# Editing a minibinder against a bacterial putative phage metallopeptidase

The surface this binder covers is a leucine-bearing helix, the strands beside it and the charged N-terminal loop of a bacterial putative phage metallopeptidase domain-containing protein. The binder is a helical protein of 90 residues. All structures and changes in binding here come from computation, not measurement.

Target sequence: MKFDEVPESIENLFNKIKKEHFPYLANAQILFLVSKKKMMTKGRIVLGKIVKPSALVRYLSRNEAPEDGYDFIMYLDHKLVAVCEETDIERVLRHELRHIFFDSDSRNPYKLIDHDFSDFYDEVELNKDDPNWANRLARTVSLIYEQEKDQR

Starting binder: SDALEKLKALLEKIKEVSKEDTEEGIEELLELLVEFAILYKKEIGIDKRYKAFLALLNDLMTGPDDYPEDLEDILEIAEEMLEAFKEAEQ

Folding the sequences together gives this model.
């Protein structure tokens, strides 16, 4: 079977992480699964994944709880769960949950968003002295453009 | 039971239609998979097999490049669901 239920210990860790870092997700209904087959994207192993279900799959997922069906389907690699330390499993869980944006003004308030930035392992190591460098530079350049706009 | 015989018939038809690679065949396959899911949910509920089925159905609908593998996987879970249904009736 390709997918299985998460162990209770991982479910507990997930609920702890939501409470501590993502309180705005308290009402998000997430189908949480372990993938027994390796997940890949662009030739790279994927340790965790989150998707929005199609309208059809969401309809089929409706029950007494969740009454409106699942908002997301989230997966963990089963070898990650089986052999890795809890702290590394937590890193993967936080990363996937960070993809969820809560828009309280929307009828469908939960949306998936992409990363703030993408980088290379070698660049992360070279920039470890200033990990916020990309945001800092973007803010600086944006300020320059705003100053030019205010000038003639 | 009538529900078990319906699930068996649906699975057999799913297997037959899954051999087609036409747009009409794919649409019929999805309808049959939905019918199978609704009947299973009604009789068994949302168990671990149903949850895996939903995830595979979503993959099948959204990942056309993986279709042959997703098709094999959803047929496998549908067989497991049928076996779980048989056990629940005993």
């Amino acid at each position: 079977m390709k997918f299985d239920e998460v162990p209770e210990s991982i479910e507990n860790l997930f609920n702890k992480i939501k409470k501590e870092h993502f309180p705005y997700l308290a009402n998000a209904q997430i189908l949480f699964l372990v993938s027994k087959k390796k997940m890949m994207t662009k030739g790279r192993i994927v340790l965790g994944k989150i998707v929005k279900p199609s309208a059809l799959v969401r309809y089929l997922s409706r029950n007494e709880a969740p009454e409106d069906g699942y908002d997301f389907i989230m997966y963990l690699d089963h070898k990650l769960v089986a052999v890795c330390e809890e702290t590394d499993i937590e890193r993967v869980l936080r990363h996937e949950l960070r993809h969820i944006f809560f828009d309280s003004d929307s009828r469908n308030p939960y949306k998936l968003i992409d990363h703030d930035f993408s980088d290379f392992y070698d660049e992360v190591e070279l920039n470890k002295d200033d990990p916020n460098w990309a945001n800092r530079l973007a803010r600086t350049v944006s300020l320059i453009y705003e100053q030019e706009k205010d000038q003639r | 039971s009538d529900a078990l015989e319906k699930l068996k018939a649906l699975l057999e038809k799913i297997k037959e239609v899954s051999k087609e690679d036409t747009e009409e065949g794919i649409e019929e396959l999805l309808e049959l998979l939905v019918e199978f899911a609704i009947l299973y949910k009604k009789e068994i509920g949302i168990d671990k097999r149903y949850k895996a089925f939903l995830a595979l159905l979503n993959d099948l609908m959204t990942g056309p490049d993986d279709y042959p593998e997703d098709l094999e996987d959803i047929l496998e879970i549908a067989e497991e669901m049928l076996e779980a249904f048989k056990e629940a009736e005993q």

Every edit is to the binder. Each variant is compared with the parent sequence, the best design so far.

## 1. D59K and K86E

What happens when two charges are reversed? Binder D59 forms a salt bridge with target K2, while binder K86 has no steady contact.

Predicted affinity decreases. The new K59 puts a positive charge near target K2, and E86 stays off the interface, so repulsion in place of attraction is the likely cause.

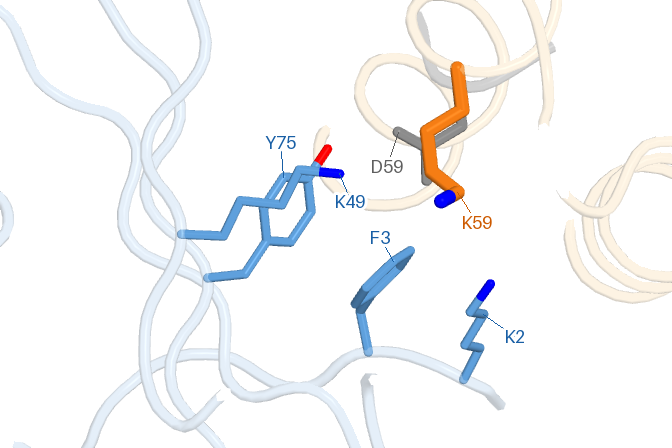
D59K near target K2 and F3, with the old side chain gray, the new one orange and target residues blue. Throughout, dashed lines are the polar contacts of just the one model drawn; the text follows the consensus of the predictions, so the two can differ.

## 2. A37M, Y50I and N58A

How does the binder respond to three nonpolar replacements? Its A37 and Y50 rest against target L60, with Y50 also hydrogen-bonding to that residue's backbone. Binder N58 bonds to the backbone of target S54 and touches V57 and I73.

Predicted affinity decreases sharply, and no reliable bound structure emerges. Alanine cannot make the asparagine's hydrogen bond, and methionine may crowd target L60, but the effects cannot be separated.

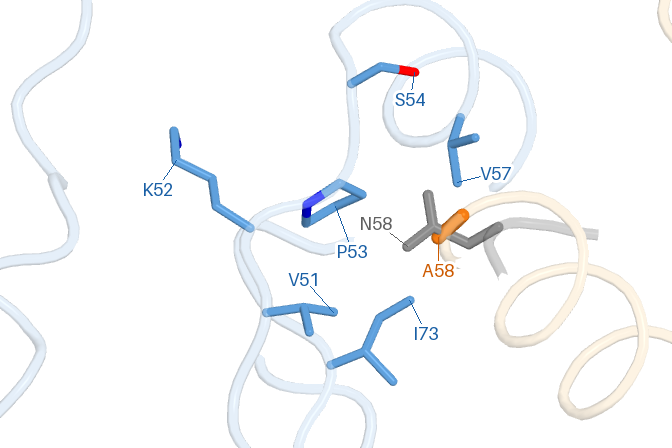
N58A among target P53, S54, V57 and I73.

## 3. I38K and K48F

What comes of adding one lysine and removing another? Binder I38 touches target L60, and binder K48 lies against target E5.

Predicted affinity increases, and this variant becomes the parent sequence. K38 still touches target L60, while F48 spreads across target M1, F3, D4, E5 and L33. The ring's broader packing probably explains the gain, though neither edit is tested alone.

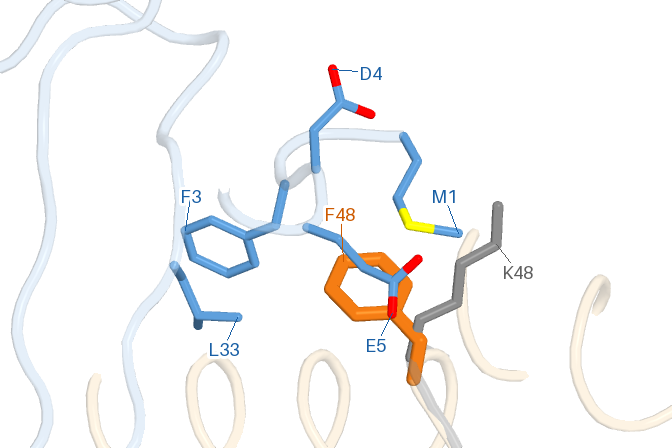
K48F with target M1, F3, D4, E5 and L33.

## 4. L56M and E80W

Do different side chains near the target's N-terminus matter? Binder L56 packs against target K2 and F3, and binder E80 only grazes target M1.

Predicted affinity holds about steady, so the parent sequence stays. M56 keeps the same partners. W80 settles against target M1 as binder F48 loses it, perhaps trading one contact for another.

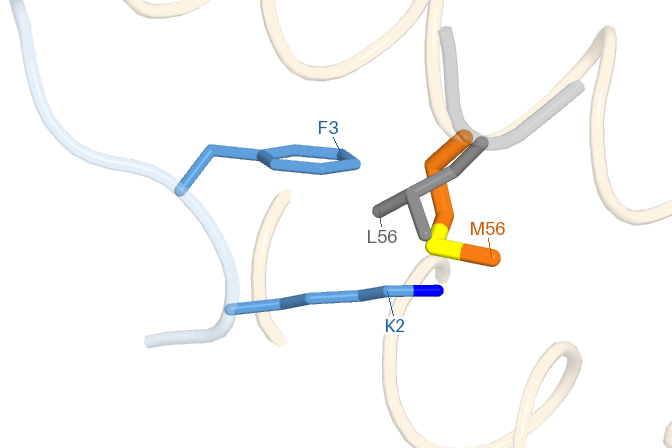
L56M beside target K2 and F3.

## 5. K51F and L54V

What if one side chain of the binder's third helix becomes aromatic and another shrinks? Its K51 touches target L31, and its L54 touches target L60 and S61.

The result is a large decrease in predicted affinity. F51 adds target Y70, while V54 exchanges target S61 for V57. Binder K41 loses its bond to the backbone of target L60, and other contacts rearrange, suggesting that the binder sits less snugly.

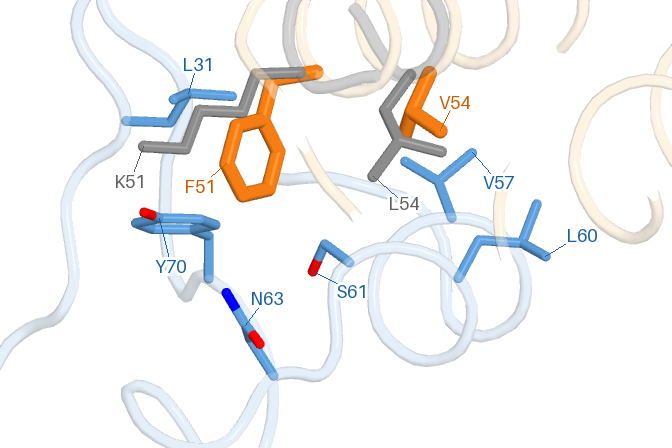
K51F and L54V with target L31, V57, L60, S61 and Y70.

## 6. N58T and E76V

How do two branched side chains fare? In the parent sequence, binder N58 touches target P53, V57 and I73 and bonds to the backbone of S54. Binder E76 brushes target M1.

Predicted affinity decreases. T58 keeps target P53 and I73 but loses V57 and the hydrogen bond, and V76 makes no lasting contact. Threonine may be too short to stand in for asparagine.

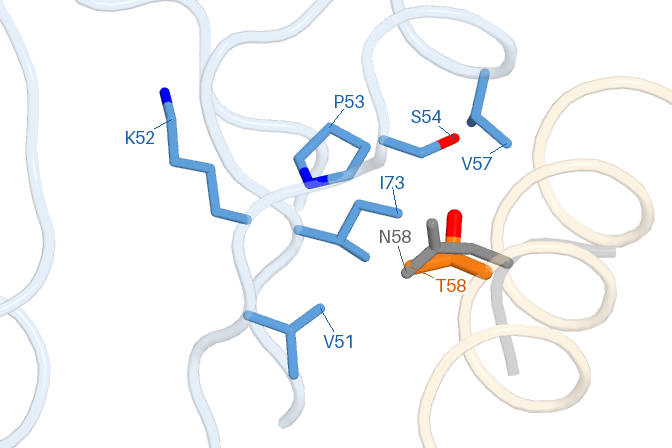
N58T near target P53, S54, V57 and I73.

## 7. V34L and K41G

What follows from reshaping the binder's second helix? Its V34 lies on target L56 and L60, and its K41 hydrogen-bonds to the backbone of target L60 and R62.

A steep decrease in predicted affinity follows. L34 keeps both partners, but G41 has none. The missing bonds are a plausible cause, and glycine may also loosen the helix.

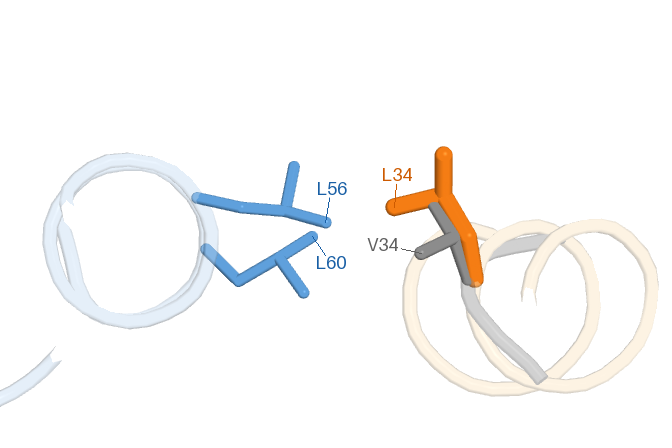
V34L against target L56 and L60.

## 8. I46S and Y50F

What does gaining one hydroxyl and losing another do? Binder I46 touches target N63, while binder Y50 both packs against target L60 and bonds to its backbone.

Predicted affinity is essentially unchanged, and the edits are not kept. S46 and F50 only skim their former partners, which suggests that these contacts contribute little.

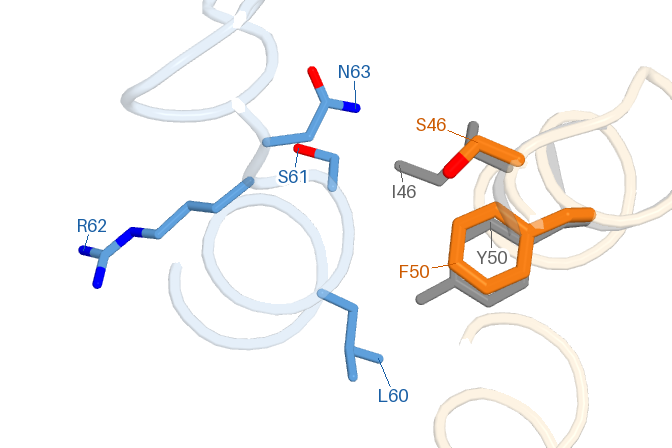
I46S and Y50F beside target L60, S61, R62 and N63.

## 9. K38F and D73L

Can hydrophobic residues replace two charged ones? Binder K38 touches target L60. Binder D73 lies against target K2 and forms a salt bridge with target K37.

This variant decreases predicted affinity. F38 finds no steady partner, and L73 keeps only target K2. Binder E69 takes over the bridge to target K37, apparently without making up for the losses.

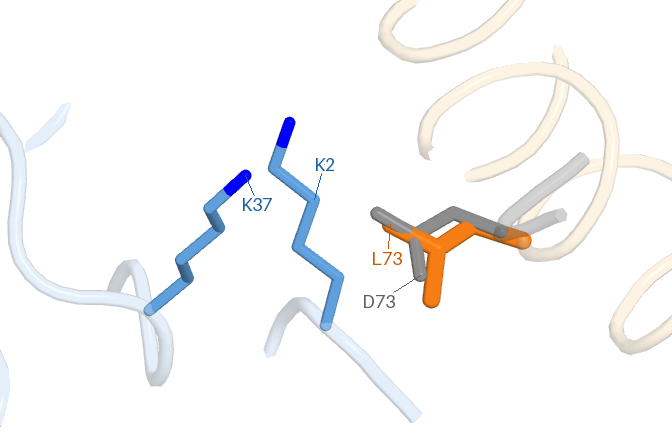
D73L with target K2 and K37.

## 10. I46L, L54E and E76Q

What is the effect of moving an acid and swapping isoleucine for leucine? Binder I46 touches target N63, binder L54 meets target L60 and S61, and binder E76 grazes target M1.

Predicted affinity decreases greatly, with no trustworthy binding arrangement. L54E is the main suspect, since burying a charge against the target's hydrophobic helix would be costly.

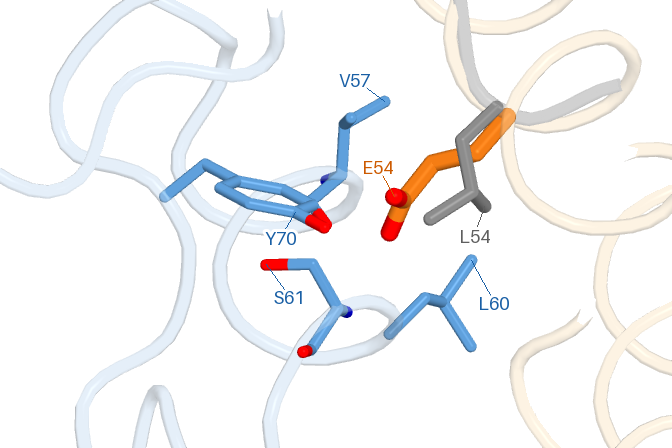
L54E, laid onto the parent's pose, near target V57, L60, S61 and Y70.

## 11. L39I, K51Q and M61E

How do glutamine and glutamate do at the interface? Binder K51 touches target L31, and binder M61 touches target L56. Binder L39, edited alongside them, has no steady contact.

Predicted affinity increases, making this the new parent sequence. Q51 and E61 keep the old packing and add hydrogen bonds to target Y70 and S54, respectively, while I39 stays clear. Binder E76 also gains a bond to the backbone of target M1. The added bonds probably help, though no single edit can take the credit.

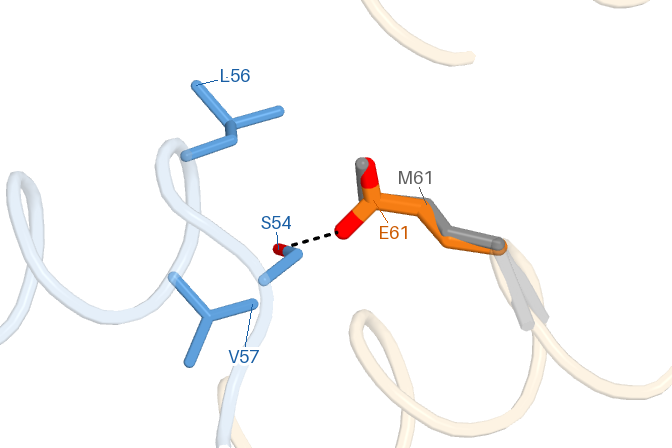
M61E with target S54, L56 and V57.

## 12. V34T, L56Y and E61D

What do two hydroxyls and a shorter acid change? Binder V34 touches target L56 and L60, and binder L56 touches target K2 and F3. Binder E61 bonds to target S54 and rests on target L56.

Predicted affinity barely moves, so the parent sequence remains. T34 keeps its partners, and D61 still bonds to target S54. Y56 adds target M1 and a bond to the backbone of K2, but binder E76 loses its bond to M1. Gains and losses may cancel.

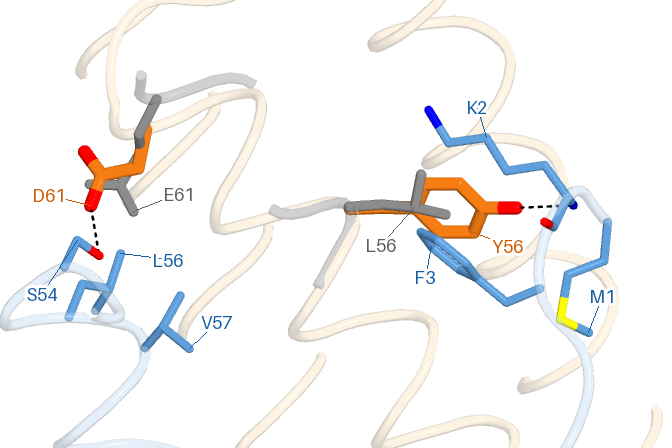
L56Y and E61D with target M1, K2, F3, S54 and L56.

## 13. K41E and L56Y

How does the same tyrosine fare alongside a charge reversal? Binder L56 touches target K2 and F3, while binder K41 bonds to the backbone of target L60 and R62.

Here predicted affinity decreases. Y56 makes the same contacts as in variant 12, which points to K41E as the cause. Glutamate cannot donate hydrogen bonds to backbone carbonyls, and E41 makes no steady contact.

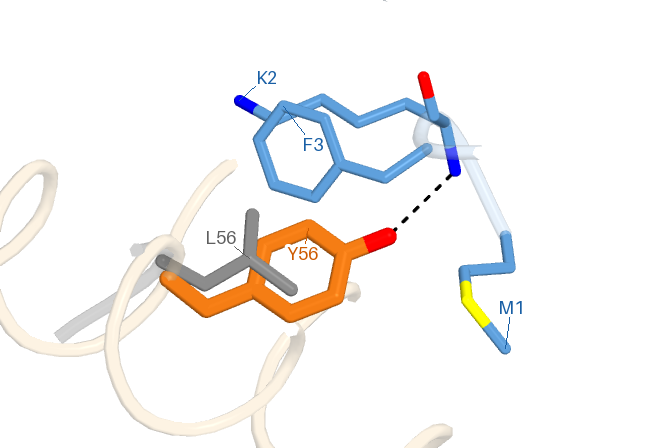
L56Y beside target M1, K2 and F3.

## 14. E61R and E76S

What happens when two glutamates are replaced? Binder E61 bonds to target S54 and touches target L56. Binder E76 bonds to the backbone of target M1.

Predicted affinity decreases markedly. R61 makes only glancing contact, and S76 has no steady partner. Lost bonds may not be the whole reason: methionine at 61 also lacks the bond, so arginine's size or charge may fit poorly.

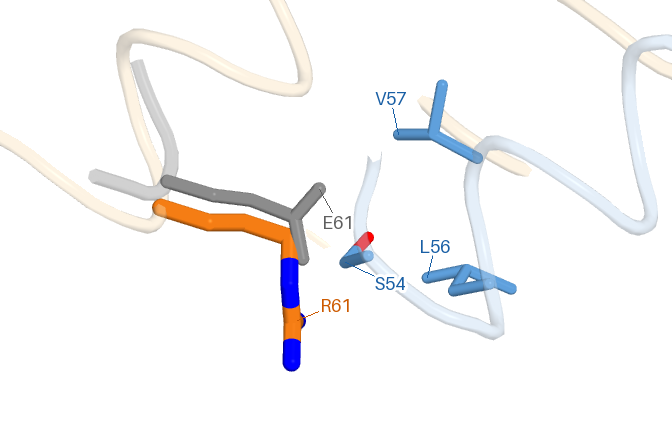
E61R near target S54, L56 and V57.

## 15. F48H and N58S

Can smaller polar side chains do the same work? Binder F48 covers target F3, D4, E5 and L33. Binder N58 touches target P53, V57 and I73 and bonds to the backbone of S54.

Predicted affinity decreases. H48 gains a bond to the backbone of target E5 but loses F3 and L33, while S58 loses its bond and hardly reaches the target. Both sites probably suffer from thinner packing.

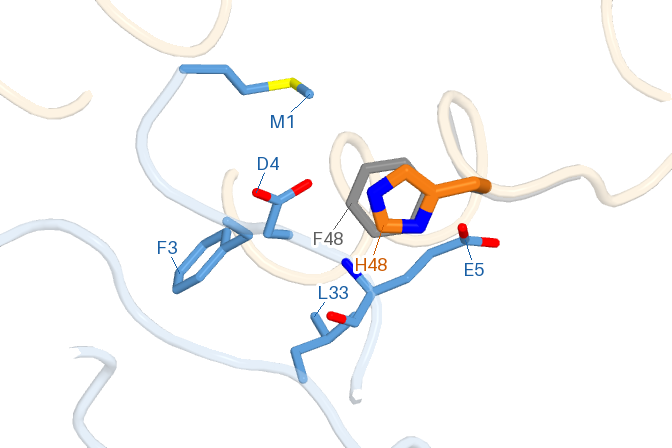
F48H with target M1, F3, D4, E5 and L33.

## What this target wants from a binder

The best design is variant 11, carrying I38K, L39I, K48F, K51Q and M61E. Its predicted affinity exceeds that of the start, and its interface is modelled with confidence.

Final binder: SDALEKLKALLEKIKEVSKEDTEEGIEELLELLVEFAKIYKKEIGIDFRYQAFLALLNDLETGPDDYPEDLEDILEIAEEMLEAFKEAEQ

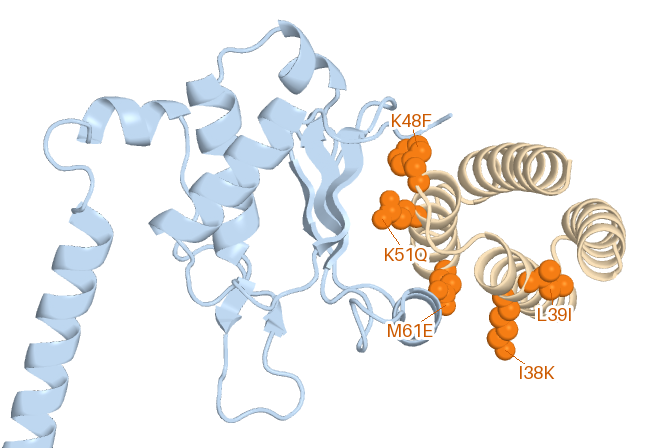
The final complex, with the target pale blue, the binder pale orange and side chains that differ from the start as orange spheres.

Because every variant combines edits, preferences at single positions are inferences. The predictions favor hydrophobic packing from leucine at binder position 54, against target L60, and phenylalanine at 48, against target F3 and L33.

Around that packing, they favor well-placed hydrogen bonds. Binder K41 and N58 reach the target's backbone, binder Q51 meets target Y70, and an acid at binder position 61 meets target S54. Binder D59 and D73 complement target K2 and K37. Binder positions 46 and 56 appear more forgiving, as do threonine at 34 and phenylalanine at 50.

The predictions argue against shrinking or charging binder L54, shortening N58, removing K41, replacing D73 with leucine, or placing a positive charge at 59 or 61.